Nanobody design against a metallo-beta-lactamase domain-containing protein

The nanobody covered a largely hydrophobic surface of strands, a neighbouring helix and adjoining loops on its target, a metallo-beta-lactamase domain-containing protein from a Gammaproteobacteria bacterium. All structures and outcomes here were computed, not measured.

Target sequence: MFSGDTTTNDGLWNTLNNKPPFDMLIVEAAFSDADRELSIASRHYCPELLAADLLKLAHRPKIYLTHPKPGDEDTIFTECRAHLSGYDLHRLCAGDSFTL

Starting nanobody, numbered sequentially along the chain: EVQLQASGGGFVQPGGSLRLSCAASGYTGNIDMIGWFRQAPGKEREFVSAIRTDGSGTTYYADSVKGRFTISRDNSKNTVYLQMNSLRAEDTATYYCAPFRLVGGFYTSPSYDYWGQGTQVTVSS

Modelled complex:
Amino acid sequence: MFSGDTTTNDGLWNTLNNKPPFDMLIVEAAFSDADRELSIASRHYCPELLAADLLKLAHRPKIYLTHPKPGDEDTIFTECRAHLSGYDLHRLCAGDSFTL
Amino acid sequence: EVQLQASGGGFVQPGGSLRLSCAASGYTGNIDMIGWFRQAPGKEREFVSAIRTDGSGTTYYADSVKGRFTISRDNSKNTVYLQMNSLRAEDTATYYCAPFRLVGGFYTSPSYDYWGQGTQVTVSS
């Protein structure tokens, strides 16, 4: 569940910002900006919505982006870099999760 | 804070394999992801691999290790493993494992002060 849940949003950011700085943050950015409506409906980030929420974070950890929709990986990362210039962004590759 | 201890490092020739272990002591009820990181001398600590501990078993890899390293979890032993195959000189580093907690859609690490000592992997001919 992404942090765009409006019912707890101010409480979430107050909690995160009042804690000591953390060094790393991993977050799912599942959709491109072109899929913004799907992003909202499914409660998974697109880059525009992720950037809007990350602007509320006072700390600047290393940020690792995960779980992109297959086929959109490069687009999502490129859009994240554009929206979040000045942030320390890294992309992660999903594993082959054919667990038995 | 939960303590994770990385172990299983060693000296290995290029092309060899090692298996690292990340074992938890104490209560682990608030761990949502366990990640492996490494740091070579003079470099920043970098991500290697992670596994969700929420039952999904979803895994993630840095691009540089995908296809060579495999992260897994032993449900019965509360232990996460990193199987490292086809090792290269550039994999030489101290390897650390760290817990992540999910807070409002974000997996956050503890401060580096809580990451423990790590385990040394040295790949040399």

In the starting model, the binder's CDR3 loop paired backbone to backbone with the target strand carrying M24 and I26. Binder T59 and Y61 paired with target G95 and C93, while framework aromatics covered target M24, Y64 and L92.

Trial 1. G104→S and Y107→G changed CDR3, where G104 had grazed target F2 and L12, and Y107 had lain against target I26 and bonded to its backbone. The variant underperformed the starting design by a wide margin in silico. It could not be placed confidently, perhaps because glycine removed the ring and loosened the paired strand.

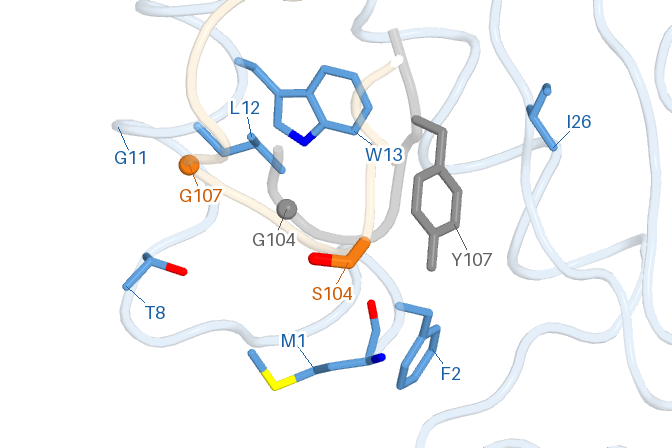
Y107→G and G104→S overlaid on the earlier pose near target F2, L12 and I26, with old side chains gray, new ones orange and target residues blue. Dashes in these pictures mark polar contacts in a single prediction; some don't hold up in repeat predictions, and the text doesn't count them.

Trial 2. F100→L, T108→Y and S109→F came together. F100 had covered target M24 and I26, T108 had touched target F22, and S109 had hydrogen-bonded to the backbone of target M24. This combination greatly underperformed the start. No reliable pose emerged, so contacts could not single out a cause.

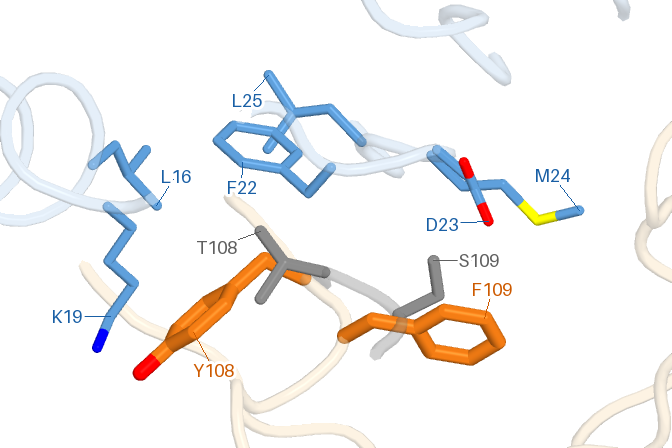
T108→Y and S109→F beside target F22, D23 and M24.

Trial 3. G104→R and Y107→S replaced the glycine near target L12 and the tyrosine on target I26. The pair underperformed heavily in silico and left the pose uncertain. Arginine may have crowded the turn, or serine may have left target I26 uncovered.

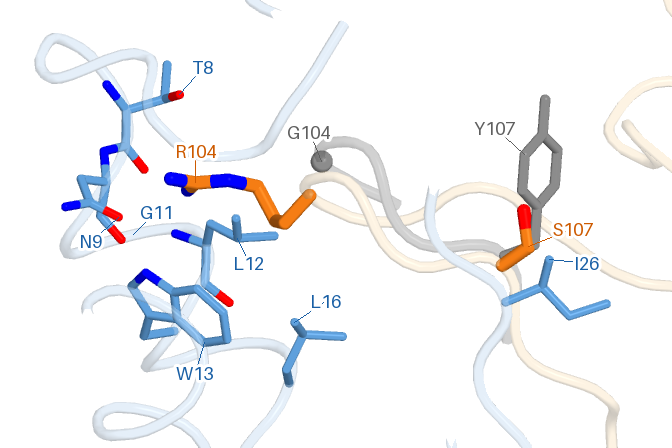
G104→R and Y107→S overlaid on the earlier pose near target L12, W13 and I26.

Trial 4. F100→Y added a hydroxyl to the ring on target M24 and I26, and Y112→F removed one from the ring on target D23 and M24. The variant underperformed the start severely, with no dependable placement. Burying a hydroxyl among nonpolar side chains was one plausible cost.

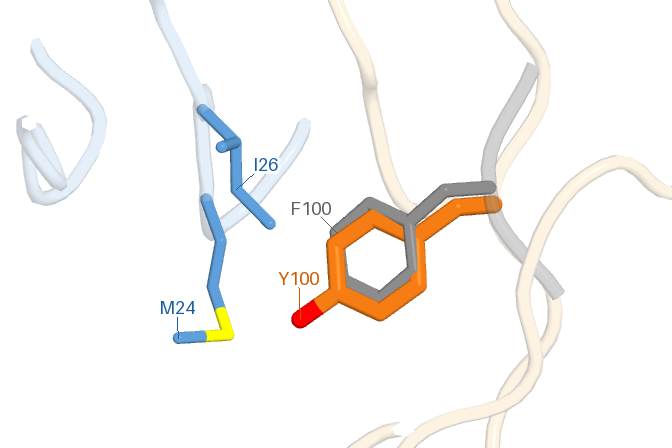
F100→Y beside target M24 and I26.

Trial 5. S109→I altered the backbone partner of target M24, and P110→K replaced a proline that skimmed target D23. In silico, the result underperformed by a large margin. Its pose was unresolved; isoleucine's branch next to the backbone, or the loss of proline's rigidity, may have disturbed the loop.

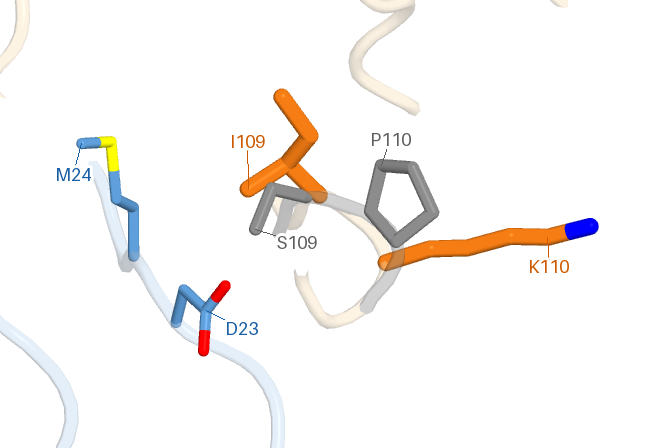
S109→I and P110→K beside target D23 and M24.

Trial 6. F100→H put a polar ring where phenylalanine had met target M24 and I26, while S111→G removed a side chain that brushed target D23. The variant underperformed the start. It adopted a different pose, with H100 hydrogen-bonded to target R60 and G111 paired with target A58, suggesting that a nonpolar ring had helped hold the original arrangement.

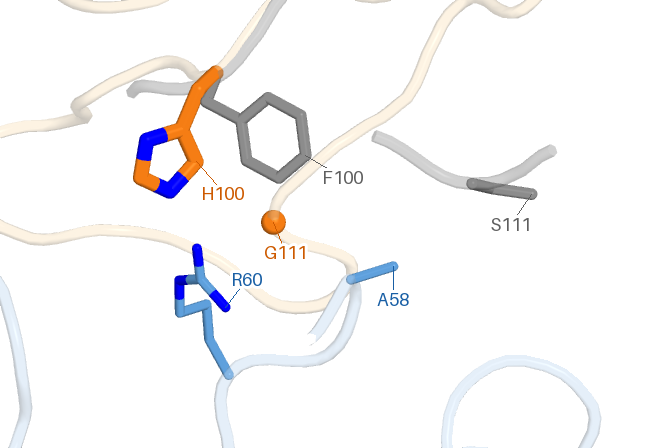
F100→H and S111→G near target A58 and R60, with the earlier binder overlaid on the variant's pose.

Trial 7. G104→A enlarged the glycine near target L12, and F106→I replaced a ring nestled among target W13, L25, V27, Y45, L50 and L54. Together they underperformed in silico. I106 reached target L12, W13, L25 and V27, A104 had no lasting contact, and binder M33 left target I26. Lost glycine flexibility could have mattered as much as the altered packing.

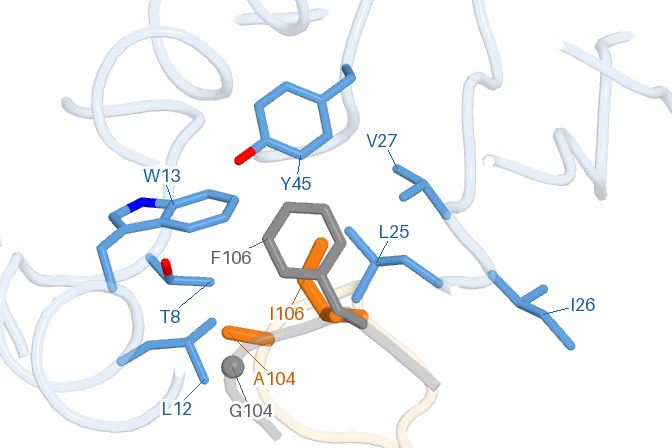
F106→I and G104→A near target L12, W13, L25 and V27.

Trial 8. N30→S changed a CDR1 residue with no stable contact, and R52→G removed the CDR2 arginine salt-bridged to target E28. The design underperformed the start. Neither new residue engaged the target, and binder M33 lost target I26. The missing salt bridge or a floppier CDR2 was the likely cost.

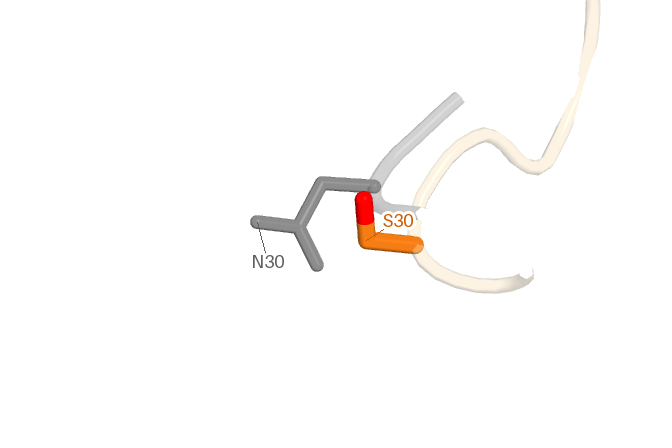
N30→S, with no target residue near enough to draw.

Trial 9. R52→V and S109→F replaced the partners of target E28 and M24, respectively. This variant underperformed drastically in silico, and the start remained the best design so far. Without a trustworthy pose, the lost charge and the added bulk were both possible causes.

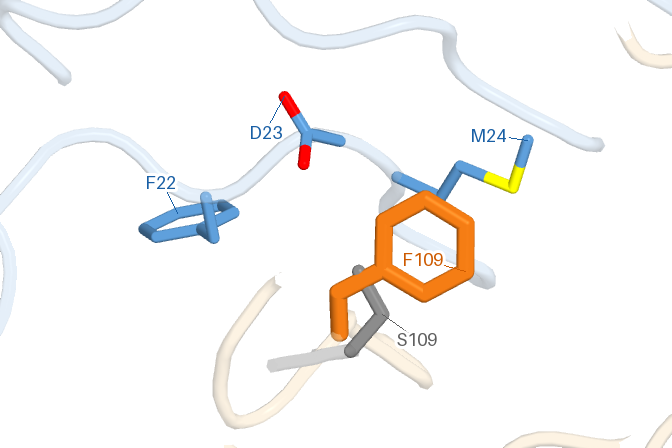
S109→F overlaid on the earlier pose beside target F22, D23 and M24.

Trial 10. F106→V shrank the residue lodged among target W13, L25 and V27, while T108→Y enlarged the one on target F22. The pair outperformed the start in silico and became the best design so far. V106 touched target L12, L25 and V27, Y108 spread across target L16, K19 and F22, and binder Y60 gained target H67. Broader coverage at 108 may have outweighed the shorter reach at 106.

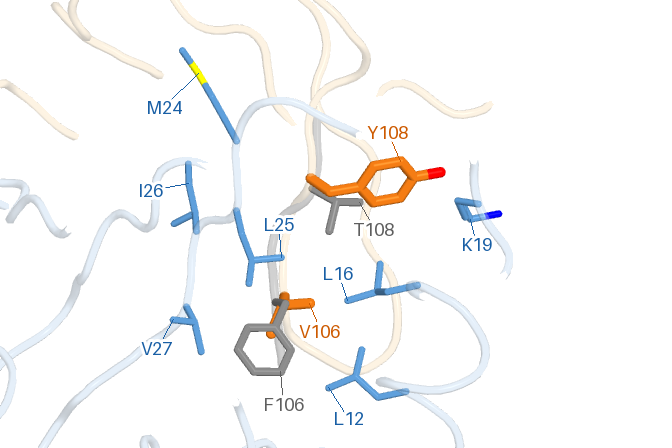
F106→V and T108→Y among target L12, L16, K19, L25 and V27.

Trial 11. T59→I, Y108→F and S111→V changed residues that had paired with target G95, covered target L16, K19 and F22, and grazed target D23, respectively. They underperformed the trial 10 design. F108 kept its partners, and I59 and V111 added packing on target G95 and D23, but binder Y60 lost target H67. These contacts did not clearly explain the decline.

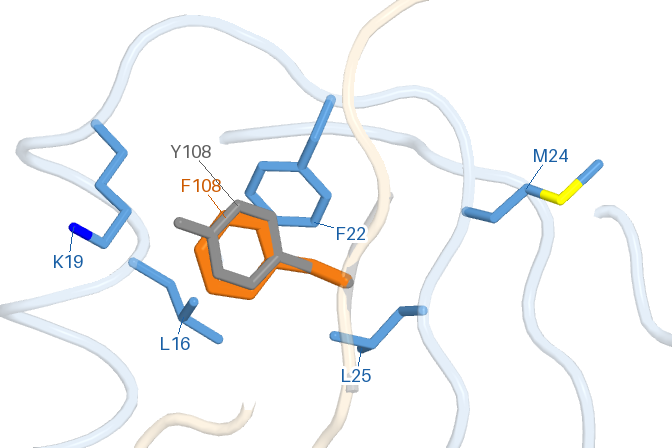
Y108→F beside target L16, K19 and F22.

Trial 12. S109→Y replaced the backbone partner of target D23 and M24, and P110→I a proline lightly touching target F22 and D23. The variant underperformed in silico. The pose shifted, Y109 lost the backbone bonds, and binder V106 slipped off target V27. A bulky ring or the missing proline probably upset the strand pairing.

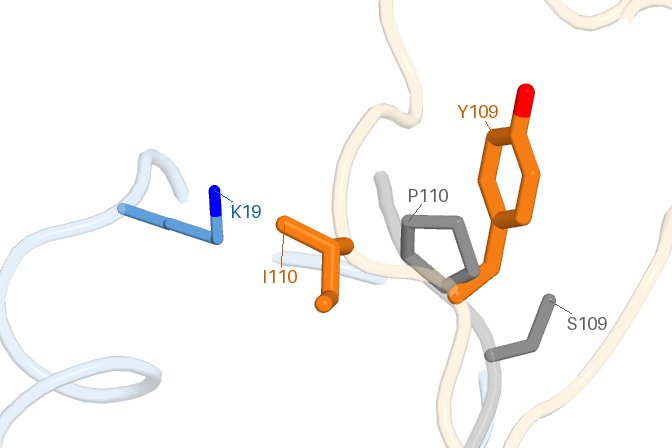
S109→Y and P110→I near target K19, with the earlier binder overlaid on the variant's pose.

Trial 13. G105→T changed a residue without persistent contacts, and Y108→I replaced the ring over target L16, K19 and F22. This design outperformed that of trial 10, and both mutations were carried forward. T105 only brushed target L12, whereas I108 met target L16, F22 and L25. Isoleucine may have fitted this hydrophobic patch more closely, though threonine could also have stiffened the loop.

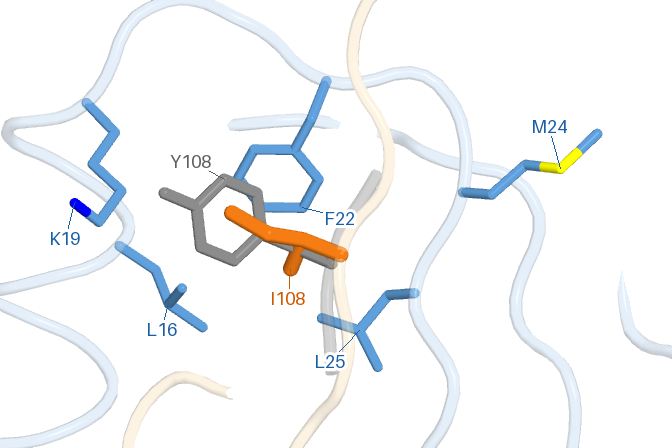
Y108→I among target L16, K19, F22 and L25.

Trial 14. G55→S, S109→L and Y112→F were combined. G55 had made no steady contact, S109 had paired with target D23 and M24, and Y112 had rested on both. The trio outperformed the trial 13 design in silico and was kept. L109 preserved the backbone bonds and added packing on both partners, while S55 and F112 had no lasting contacts. Binder F47 gained target M24, and binder S111 bonded to the backbone of target P21. Leucine plausibly took over the tyrosine's packing role.

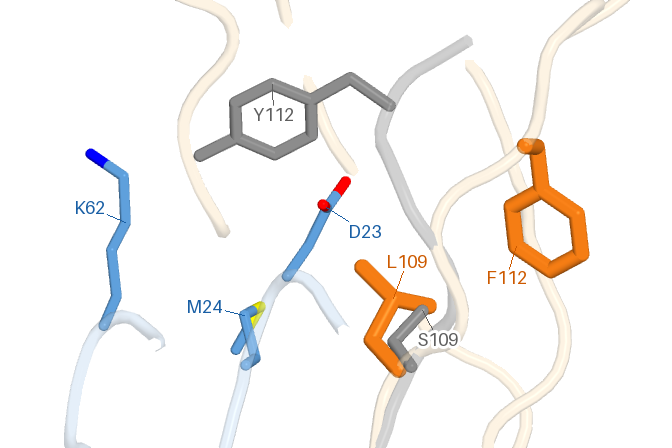
S109→L and Y112→F near target D23, M24 and K62.

Trial 15. V103→Y enlarged a residue on target T15, L16 and K19, and S111→T altered the serine hydrogen-bonded to target P21 and D23. The variant roughly matched the best design so far and was not adopted. Y103 still touched target L16 and K19, and T111 retained both bonds, which probably explained the tolerance.

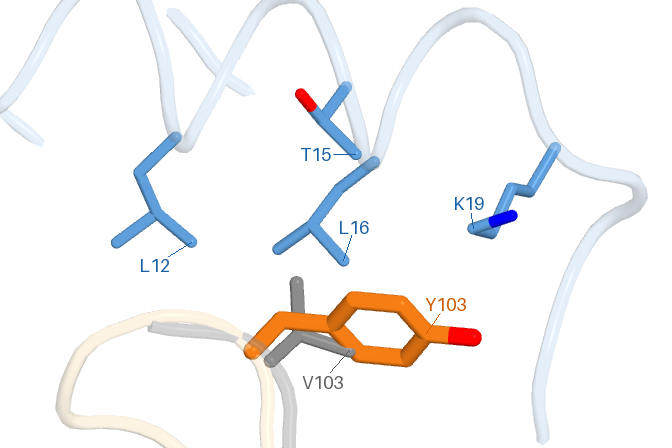
V103→Y beside target T15, L16 and K19.

Trial 16. L109→V shortened the side chain on target D23 and M24, while S111→H replaced the hydroxyl bonded to target P21 and D23. In silico, the pair sharply underperformed the trial 14 design. V109 kept its backbone pairing but no longer packed against target D23, and H111 made neither hydrogen bond. Either loss could have loosened this end of CDR3.

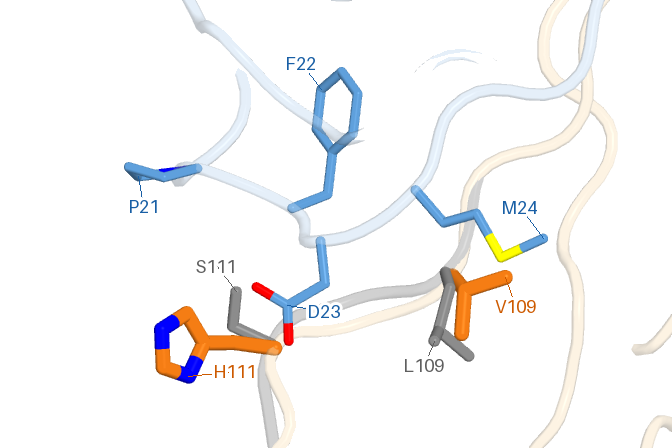
L109→V and S111→H beside target P21, D23 and M24.

Trial 17. T59→V, V103→Q and S111→D changed the residues bonded to target G95, resting on target T15, L16 and K19, and bonded to target P21 and D23, respectively. The result greatly underperformed the best design so far. In a shifted pose, V59 still paired with target G95, but Q103 and D111 disengaged. Repulsion between binder D111 and target D23 was a likely contributor.

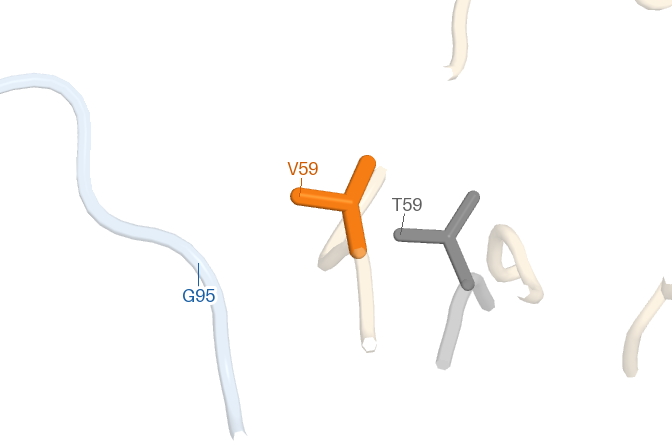
T59→V beside target G95.

Trial 18. M33→F enlarged a CDR1 residue that skimmed target I26, and V103→A trimmed the one on target T15, L16 and K19. The variant underperformed by a wide margin in silico and had no well-defined pose. Crowding at 33 or lost packing at 103 may have been responsible.

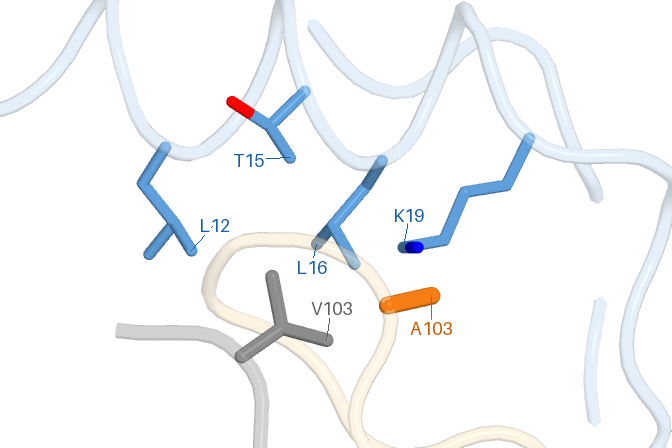
V103→A overlaid on the earlier pose near target T15, L16 and K19.

The best design overall came from trial 14. It carried G55→S, G105→T, F106→V, T108→I, S109→L and Y112→F, had a confidently predicted interface, and far outperformed the start in silico.

Final sequence: EVQLQASGGGFVQPGGSLRLSCAASGYTGNIDMIGWFRQAPGKEREFVSAIRTDSSGTTYYADSVKGRFTISRDNSKNTVYLQMNSLRAEDTATYYCAPFRLVGTVYILPSFDYWGQGTQVTVSS

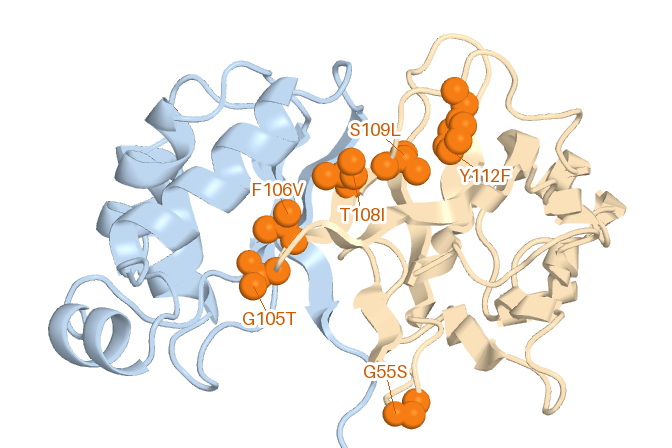
The whole final complex, with the target pale blue, the binder pale orange and side chains changed from the start as orange spheres.

The predictions favored a CDR3 paired with the backbone of target D23, M24 and I26 and lined with hydrophobic side chains. On the binder, that meant F100 and Y107 over target I26, compact V106 and I108, leucine at 109, enough bulk at 103 to reach the helix, and a small hydroxyl side chain at 111. Binder T59 and Y61 supplied a second backbone anchor, F37, F47 and Y60 added aromatic packing, and E44 and D63 formed salt bridges with target K62 and R91.

The predictions disfavored binders with polar rings at 100, small residues at 107, aromatic or beta-branched residues at 109, no hydroxyl at 111, or replacements of R52, G104 or P110. Every trial combined mutations, so each of these preferences remained an inference.